# Edits to a minibinder against a YslB family protein from Bacillaceae

Target, the YslB family protein: MKSTNETEKVPSEQLTIPAFGYELVRDILIPEILGKETPDILYWAGKHLARKFPLVSTEEIISFFNKAGWGQLSLCKEDKYRAEFELTSPIISKQFDMNKHSCFKLEAGFLAEQYQNQKKMITEATEELVKRGQKIKFLVQWDLKDFVNDLAE

Starting binder, 79 residues: GLTPEERRLRELRRELIRYGISPRFARKAVKRALEVYDDPAEAVELVAEAVRRLEAGEDPDDVELDIILAFRAESLKKQ

A model of the two together, with the target as the first chain:
């Protein structure tokens, strides 16, 4: 048996599940239970997961996304105040082909909380569906400038 | 002008933030409360109770979740 084609992991030791099983829970069951509050609860749940699985680097975050079956995450840009990520996977590509999408607030909340823990600053994240390239873009921000302007009265 | 309830909700939004609720969630919560509760006084009471719990030292994460679940419960009554 040759060594794994993944970074130092042996694929035969991982349990897998059909994509439809993942879709049943993620895209059908959860929204049915939670209704219109699904995006907010998923964002909260993502933050909660990050607290249970605290990670200390972007590389660990990328690894977690792969292990969780969330997809291939790439850091595109990071500056003093924000980071941009892109996420792809066969499931995401299928979603674009079918014009049906998961709610990616779970992943956004996870990213926001991981960065908040690492940066020690209040952090929020938003997601965008990008049809060109069939990817999900996440903008993770700890710059309060835009945030304060949104709260102005 | 703003109704008395809308004015009170803006004050309560600031208090949520003071006690550790993210500003983005605090804004959304006030907007959602006004959408979900037909009686604005009930929206005020939901958020005021949340502020009291935070003031008493409850974890902001738990209070946030309970706010969202209250919205879901109220929405289900309208079905």
């Amino acid at each position: 048996m040759k060594s794994t084609n993944e970074t130092e992991k042996v694929p035969s030791e991982q349990l897998t599940i059909p994509a439809f099983g993942y879709e049943l829970v993620r895209d059908i069951l959860i929204p049915e239970i939670l209704g219109k509050e699904t995006p907010d609860i998923l964002y909260w749940a993502g933050k909660h997961l990050a607290r249970k699985f605290p990670l200390v680097s972007t590389e660990e975050i990328i690894s977690f996304f792969n292990k969780a079956g969330w997809g291939q995450l790439s850091l595109c840009k990071e500056d003093k105040y924000r980071a941009e990520f892109e996420l792809t996977s066969p499931i995401i590509s299928k979603q674009f082909d079918m014009n049906k999408h998961s709610c990616f607030k779970l992943e956004a909340g996870f990213l926001a909380e991981q960065y908040q823990n690492q940066k020690k600053m209040i952090t929020e994240a938003t997601e965008e569906l990008v049809k060109r390239g069939q990817k999900i873009k996440f903008l993770v921000q700890w710059d309060l400038k835009d945030f304060v302007n949104d709260l102005a009265e | 002008g703003l109704t008395p309830e809308e004015r009170r909700l803006r004050e309560l939004r600031r208090e949520l933030i003071r006690y550790g609720i993210s500003p983005r969630f605090a804004r959304k919560a006030v907007k959602r409360a006004l959408e979900v509760y037909d009686d604005p006084a009930e929206a005020v009471e939901l958020v005021a109770e949340a502020v009291r719990r935070l003031e008493a030292g409850e974890d902001p994460d738990d209070v946030e979740l309970d706010i969202i679940l209250a919205f879901r419960a109220e929405s289900l009554k309208k079905q």

The site was mostly helical. It included a target stretch from E32 to R51, with acidic E37 and D40, nonpolar I41 and W44, and basic K47 and R51, together with strand residue E124 and the C-terminal region around F147. The binder faced it mainly with helices 2 and 4.

All structures and binding outcomes here were computed, not measured. Each design was made from the best design so far and compared with it, and its edits were carried forward only where stated. Edited positions always belong to the binder.

1. With R to V at position 24 and R to W at position 27 applied, predicted binding was enhanced. On binder helix 2, R24 had touched target E124 and hydrogen-bonded to the A125 backbone, while R27 had formed a salt bridge with target D150. In a shifted pose, V24 lay against target E124, F147 and L151, and W27 against target V148, L151 and A152. Binder K28 also reached target L151, while binder E64 left target W44. Nonpolar side chains probably suited the target's hydrophobic C-terminal helix, though neither edit could be credited alone. Both were carried forward.

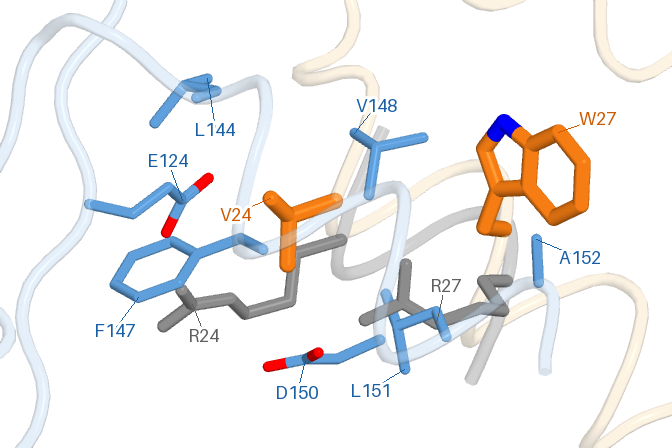
R to V at position 24 and R to W at position 27 near target E124, F147, V148 and L151, with old side chains gray, new ones orange and target residues blue. Dashes in these pictures mark polar contacts in a single prediction; the text follows the consensus of the predictions, so the two can differ.

2. When it came to K to N at position 28, modelled binding got worse. The helix 2 lysine had paired with target D40 and rested against target L151, whereas asparagine made no lasting contact. A short, neutral side chain probably lacked both the reach and the charge for this spot.

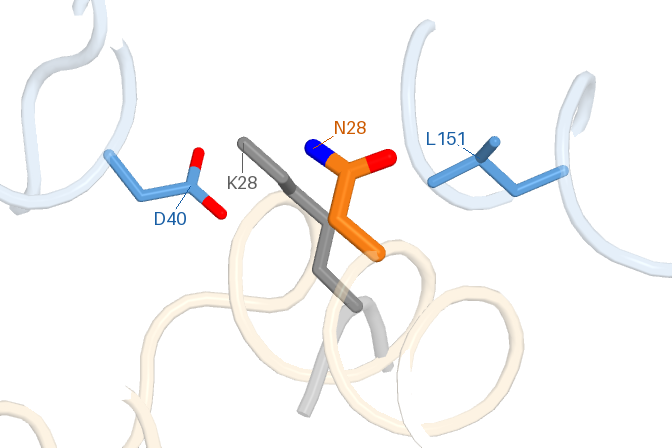
K to N at position 28, with target D40 and L151.

3. Where S was changed to K at position 22, predicted affinity fell sharply. This loop serine had hydrogen-bonded to target E124, and with lysine the binder could not be placed reliably on the target. Although lysine can pair with glutamate, it may have been too long for the space.

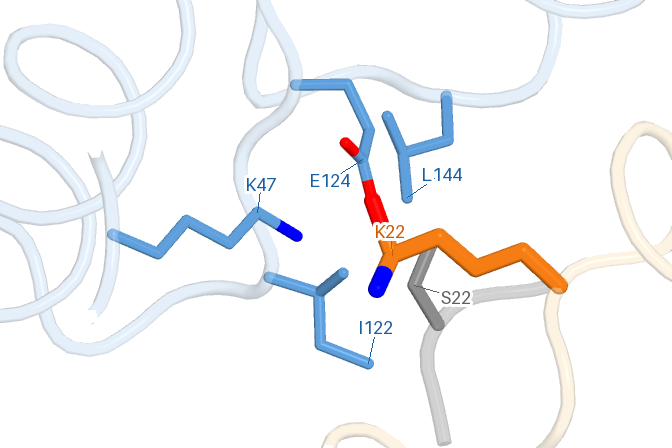
S to K at position 22, with target K47, I122, E124 and L144.

4. With R to I at position 72 applied, computed binding was greatly reduced. From helix 4, the arginine had hydrogen-bonded to the backbone of target I33 and L34 and lain against L34 and E37. The edited design yielded no dependable model of the complex, plausibly because an isoleucine side chain cannot donate hydrogen bonds to backbone carbonyls.

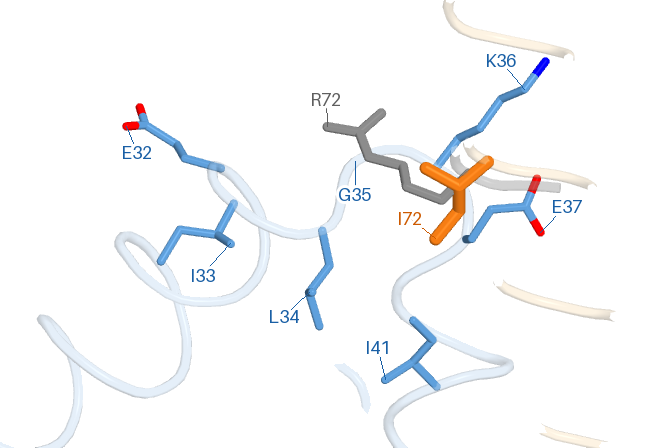
R to I at position 72, with target E32, I33, L34 and E37.

5. As for D to E at position 61, predicted binding got better. The helix 4 aspartate had made a salt bridge with target R51 and a backbone hydrogen bond to target W44. Glutamate kept both, settled against target W44 and H48, and hydrogen-bonded to H48. Its extra methylene apparently supplied reach without sacrificing charge. The edit was carried forward.

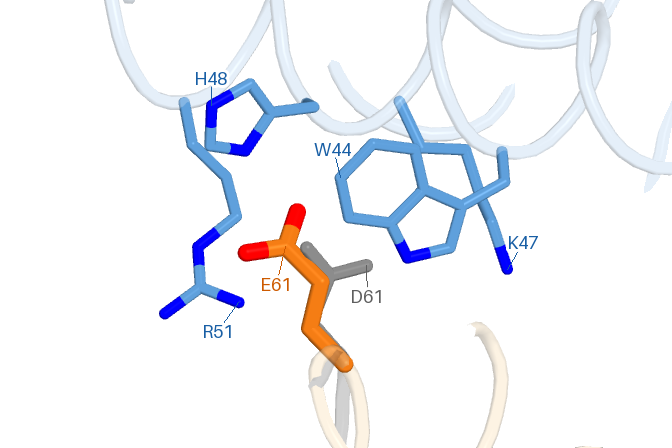
D to E at position 61, with target W44, H48 and R51.

6. Where the edits were D to E at position 59 and L to F at position 65, modelled affinity dropped steeply. Loop residue D59 had paired with target R51, but E59 found no stable partner. On helix 4, F65 touched target W44 as leucine had. Binder E61 lost target H48, and binder E64 lost target K47. New polar contacts from binder R72 and S75 to target E37 seemingly did not compensate. The effects of the two edits could not be separated.

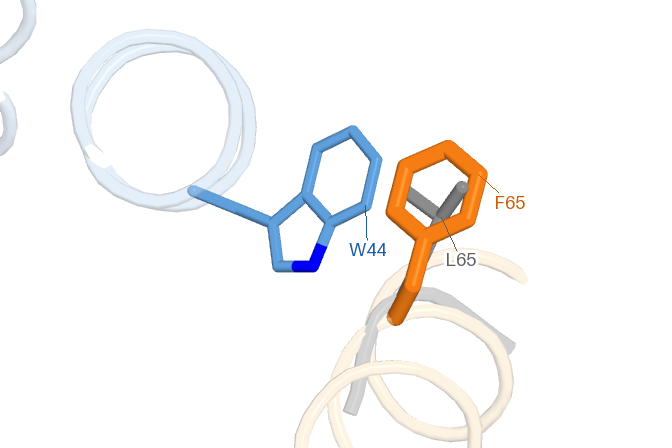
L to F at position 65, with target W44.

7. With E to K at position 64 applied, binding was predicted to be much weaker. A salt bridge from helix 4 to target K47 gave way to two neighboring positive charges. Binder E61 also lost target H48 and its packing against W44, although binder P23 gained target V148. Repulsion probably unsettled this part of the interface.

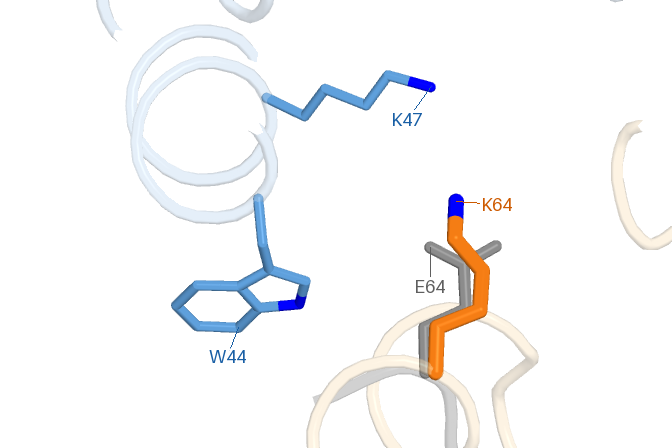
E to K at position 64, with target W44 and K47.

8. When it came to P to L at position 23, computed binding got far worse. The proline had sat against target I122, whereas leucine met target V148 instead. Either the I122 contact or proline's rigidity at the start of helix 2 may have mattered.

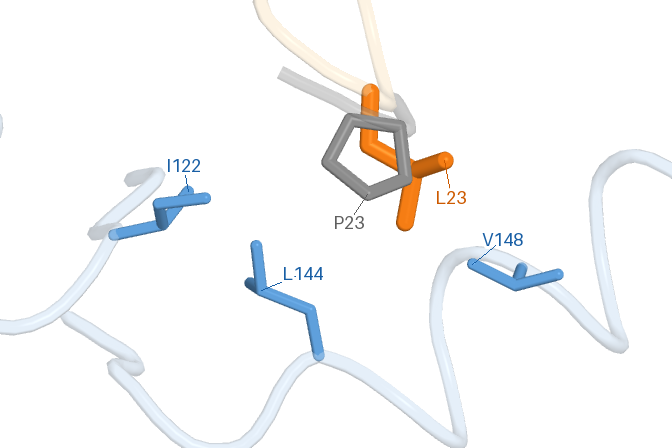
P to L at position 23, with target I122, L144 and V148.

9. Where F was changed to E at position 71, expected affinity declined sharply. The helix 4 ring had rested on target E37, but glutamate held no persistent contact, perhaps because the two acids repelled each other. Binder R72 gained a salt bridge with target E37, while binder I68 lost touch with that residue and binder E64 lost its bridge to target K47.

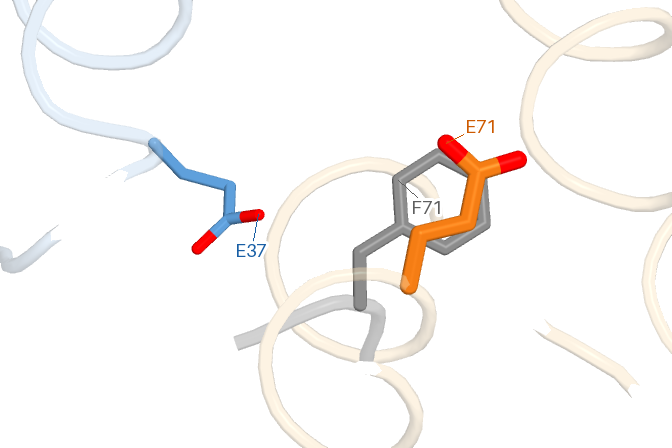
F to E at position 71, with target E37.

10. With K to Y at position 28 applied, predicted binding was greatly reduced. Lysine had engaged target D40 and L151, and tyrosine left the binder's placement uncertain. Together with the asparagine result, this suggested a need for positive charge near target D40, with the bulky ring possibly adding a further penalty.

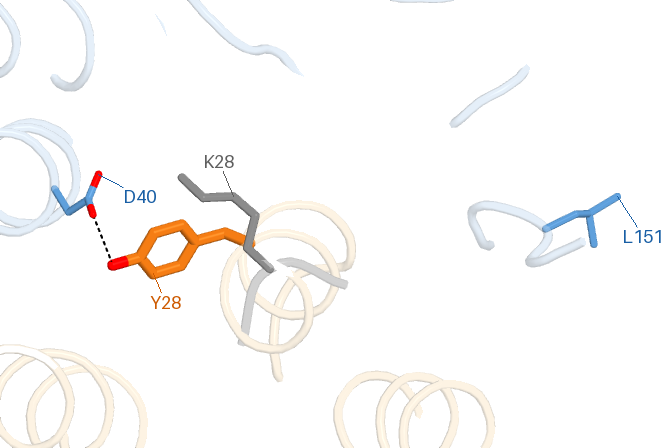
K to Y at position 28, with target D40 and L151.

11. As for V to A at position 24, modelled binding got worse. Alanine kept valine's contact with target E124 but not those with F147 and L151. Binder W27, K28 and R72 also lost contact with target V148, L151 and E37, respectively. A lone methyl group was probably too small to fill the hydrophobic patch.

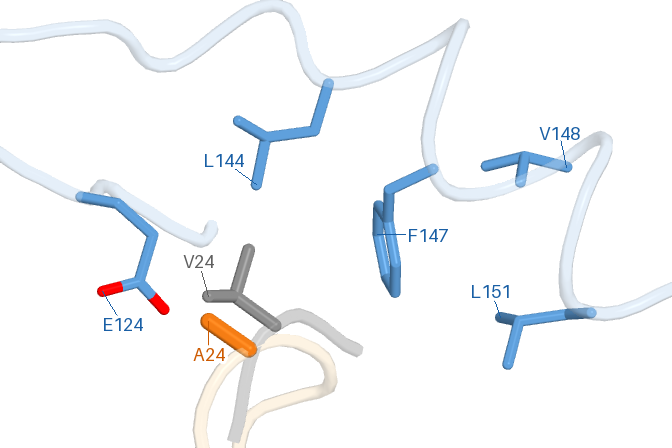
V to A at position 24, with target E124, F147 and L151.

12. Where V was changed to E at position 24, predicted affinity fell steeply. Valine had nestled among target E124, F147 and L151, and with glutamate no trustworthy bound arrangement emerged. An acid was likely a poor match both for the nonpolar residues and for the negative charge of target E124.

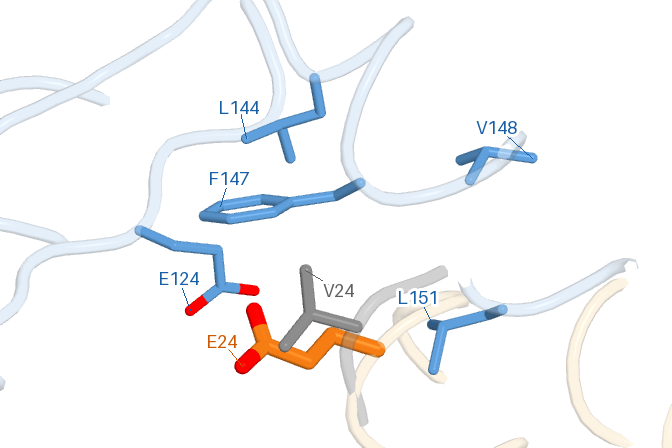
V to E at position 24, with target E124, F147 and L151.

13. With I to N at position 68 applied, computed binding was roughly maintained. The helix 4 isoleucine had touched target E37, D40 and I41. Asparagine retained only I41, while binder R72 gained a hydrogen bond to the backbone of target E32. These changes may have offset each other, and the best design so far kept its isoleucine.

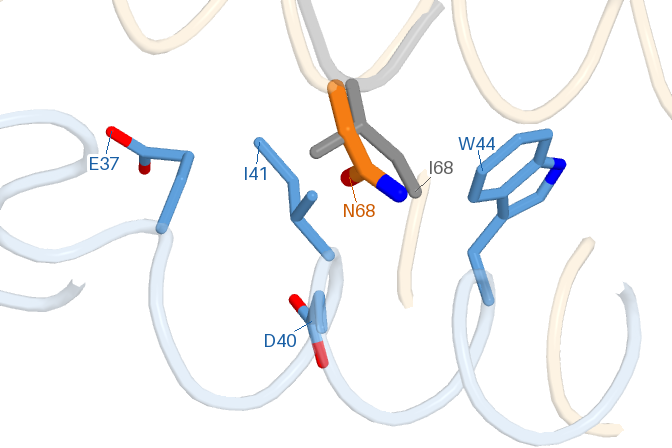
I to N at position 68, with target E37, D40 and I41.

14. When it came to I to L at position 68, predicted binding got far better. Leucine stayed against target D40 and I41 but left E37. Binder R72 also left target E37 and gained the hydrogen bond to the E32 backbone. Asparagine had allowed that same bond without a net benefit, so leucine perhaps combined a better-fitting shape with nonpolar packing. The contacts alone did not explain the size of the gain. The edit was carried forward.

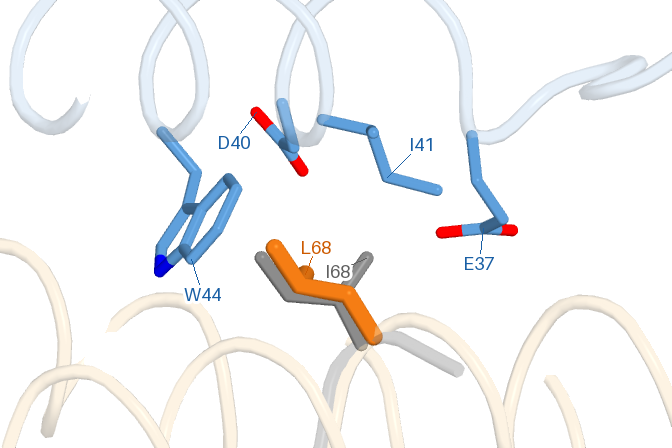
I to L at position 68, with target E37, D40 and I41.

15. Where L was changed to A at position 65, modelled affinity slipped. Both side chains touched target W44, but the smaller alanine presumably covered less of the indole ring.

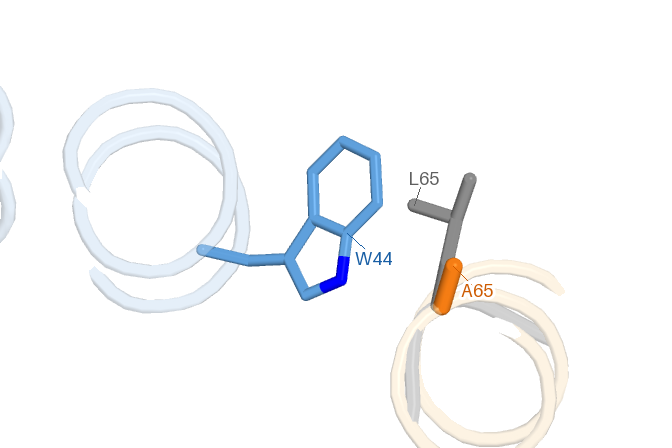
L to A at position 65, with target W44.

16. With R to V at position 72 applied, predicted binding was reduced. Arginine had hydrogen-bonded to the backbone of target E32, I33 and L34, whereas valine only leaned on target E37. As with isoleucine, a nonpolar side chain apparently could not replace those bonds.

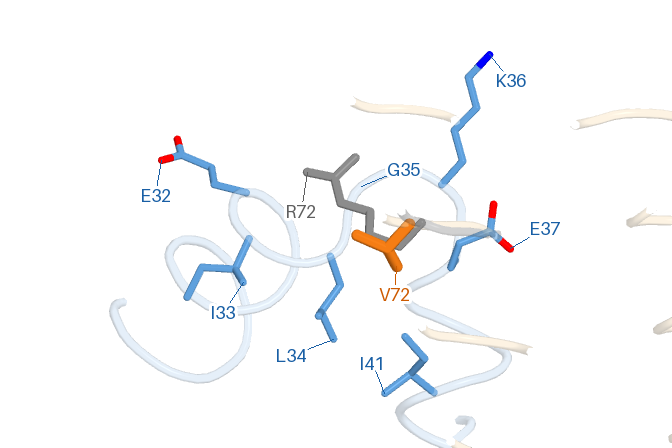
R to V at position 72, with target E32, I33, L34 and E37.

17. As for L to V at position 65, computed binding got worse. Contact with target W44 persisted, so no lost partner accounted for the result. Like alanine, valine may have been too short to fit the ring as leucine did.

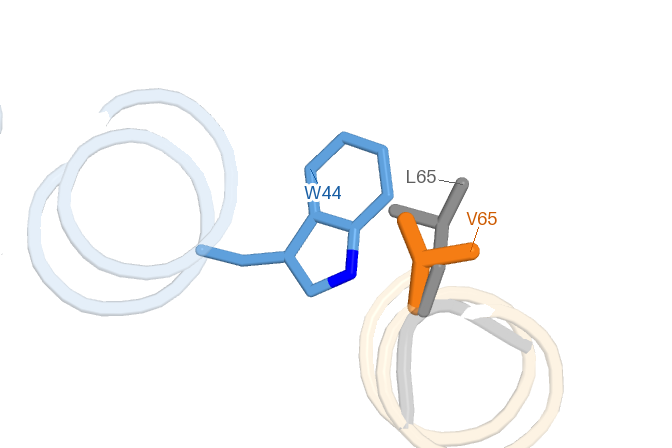
L to V at position 65, with target W44.

The best design overall was design 14, which carried R to V at position 24, R to W at position 27, D to E at position 61 and I to L at position 68. It was predicted to bind far better than the starting binder, and its interface was modelled with confidence.

Final binder: GLTPEERRLRELRRELIRYGISPVFAWKAVKRALEVYDDPAEAVELVAEAVRRLEAGEDPEDVELDILLAFRAESLKKQ

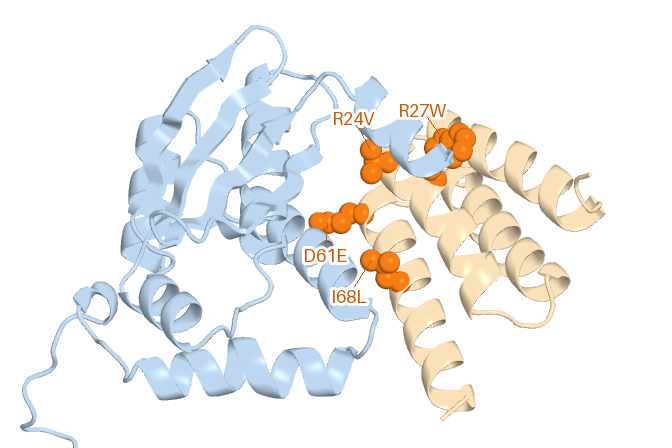
The whole final complex, with the target pale blue, the binder pale orange and side chains that differ from the start shown as orange spheres.

On and beside binder helix 2, the predictions favored nonpolar V24 and W27, introduced together, against the target's C-terminal helix. They also favored a small hydrogen-bonding S22 near target E124, P23 against target I122, and a long, positive K28 near target D40. Substitutions to avoid here were lysine at 22, leucine at 23, alanine or glutamate at 24, and asparagine or tyrosine at 28.

On binder helix 4, the predictions favored glutamate at 61, long enough to reach target H48 as well as R51, and glutamate at 64 opposite target K47. Leucine was preferred at 65 against target W44 and at 68 against target D40 and I41. An aromatic F71 suited target E37, and R72 supplied hydrogen bonds to the target backbone from E32 to L34. The predictions argued against a positive charge at 64, smaller side chains at 65, an acid at 71, nonpolar replacements at 72, and the combination of glutamate at loop position 59 with phenylalanine at 65.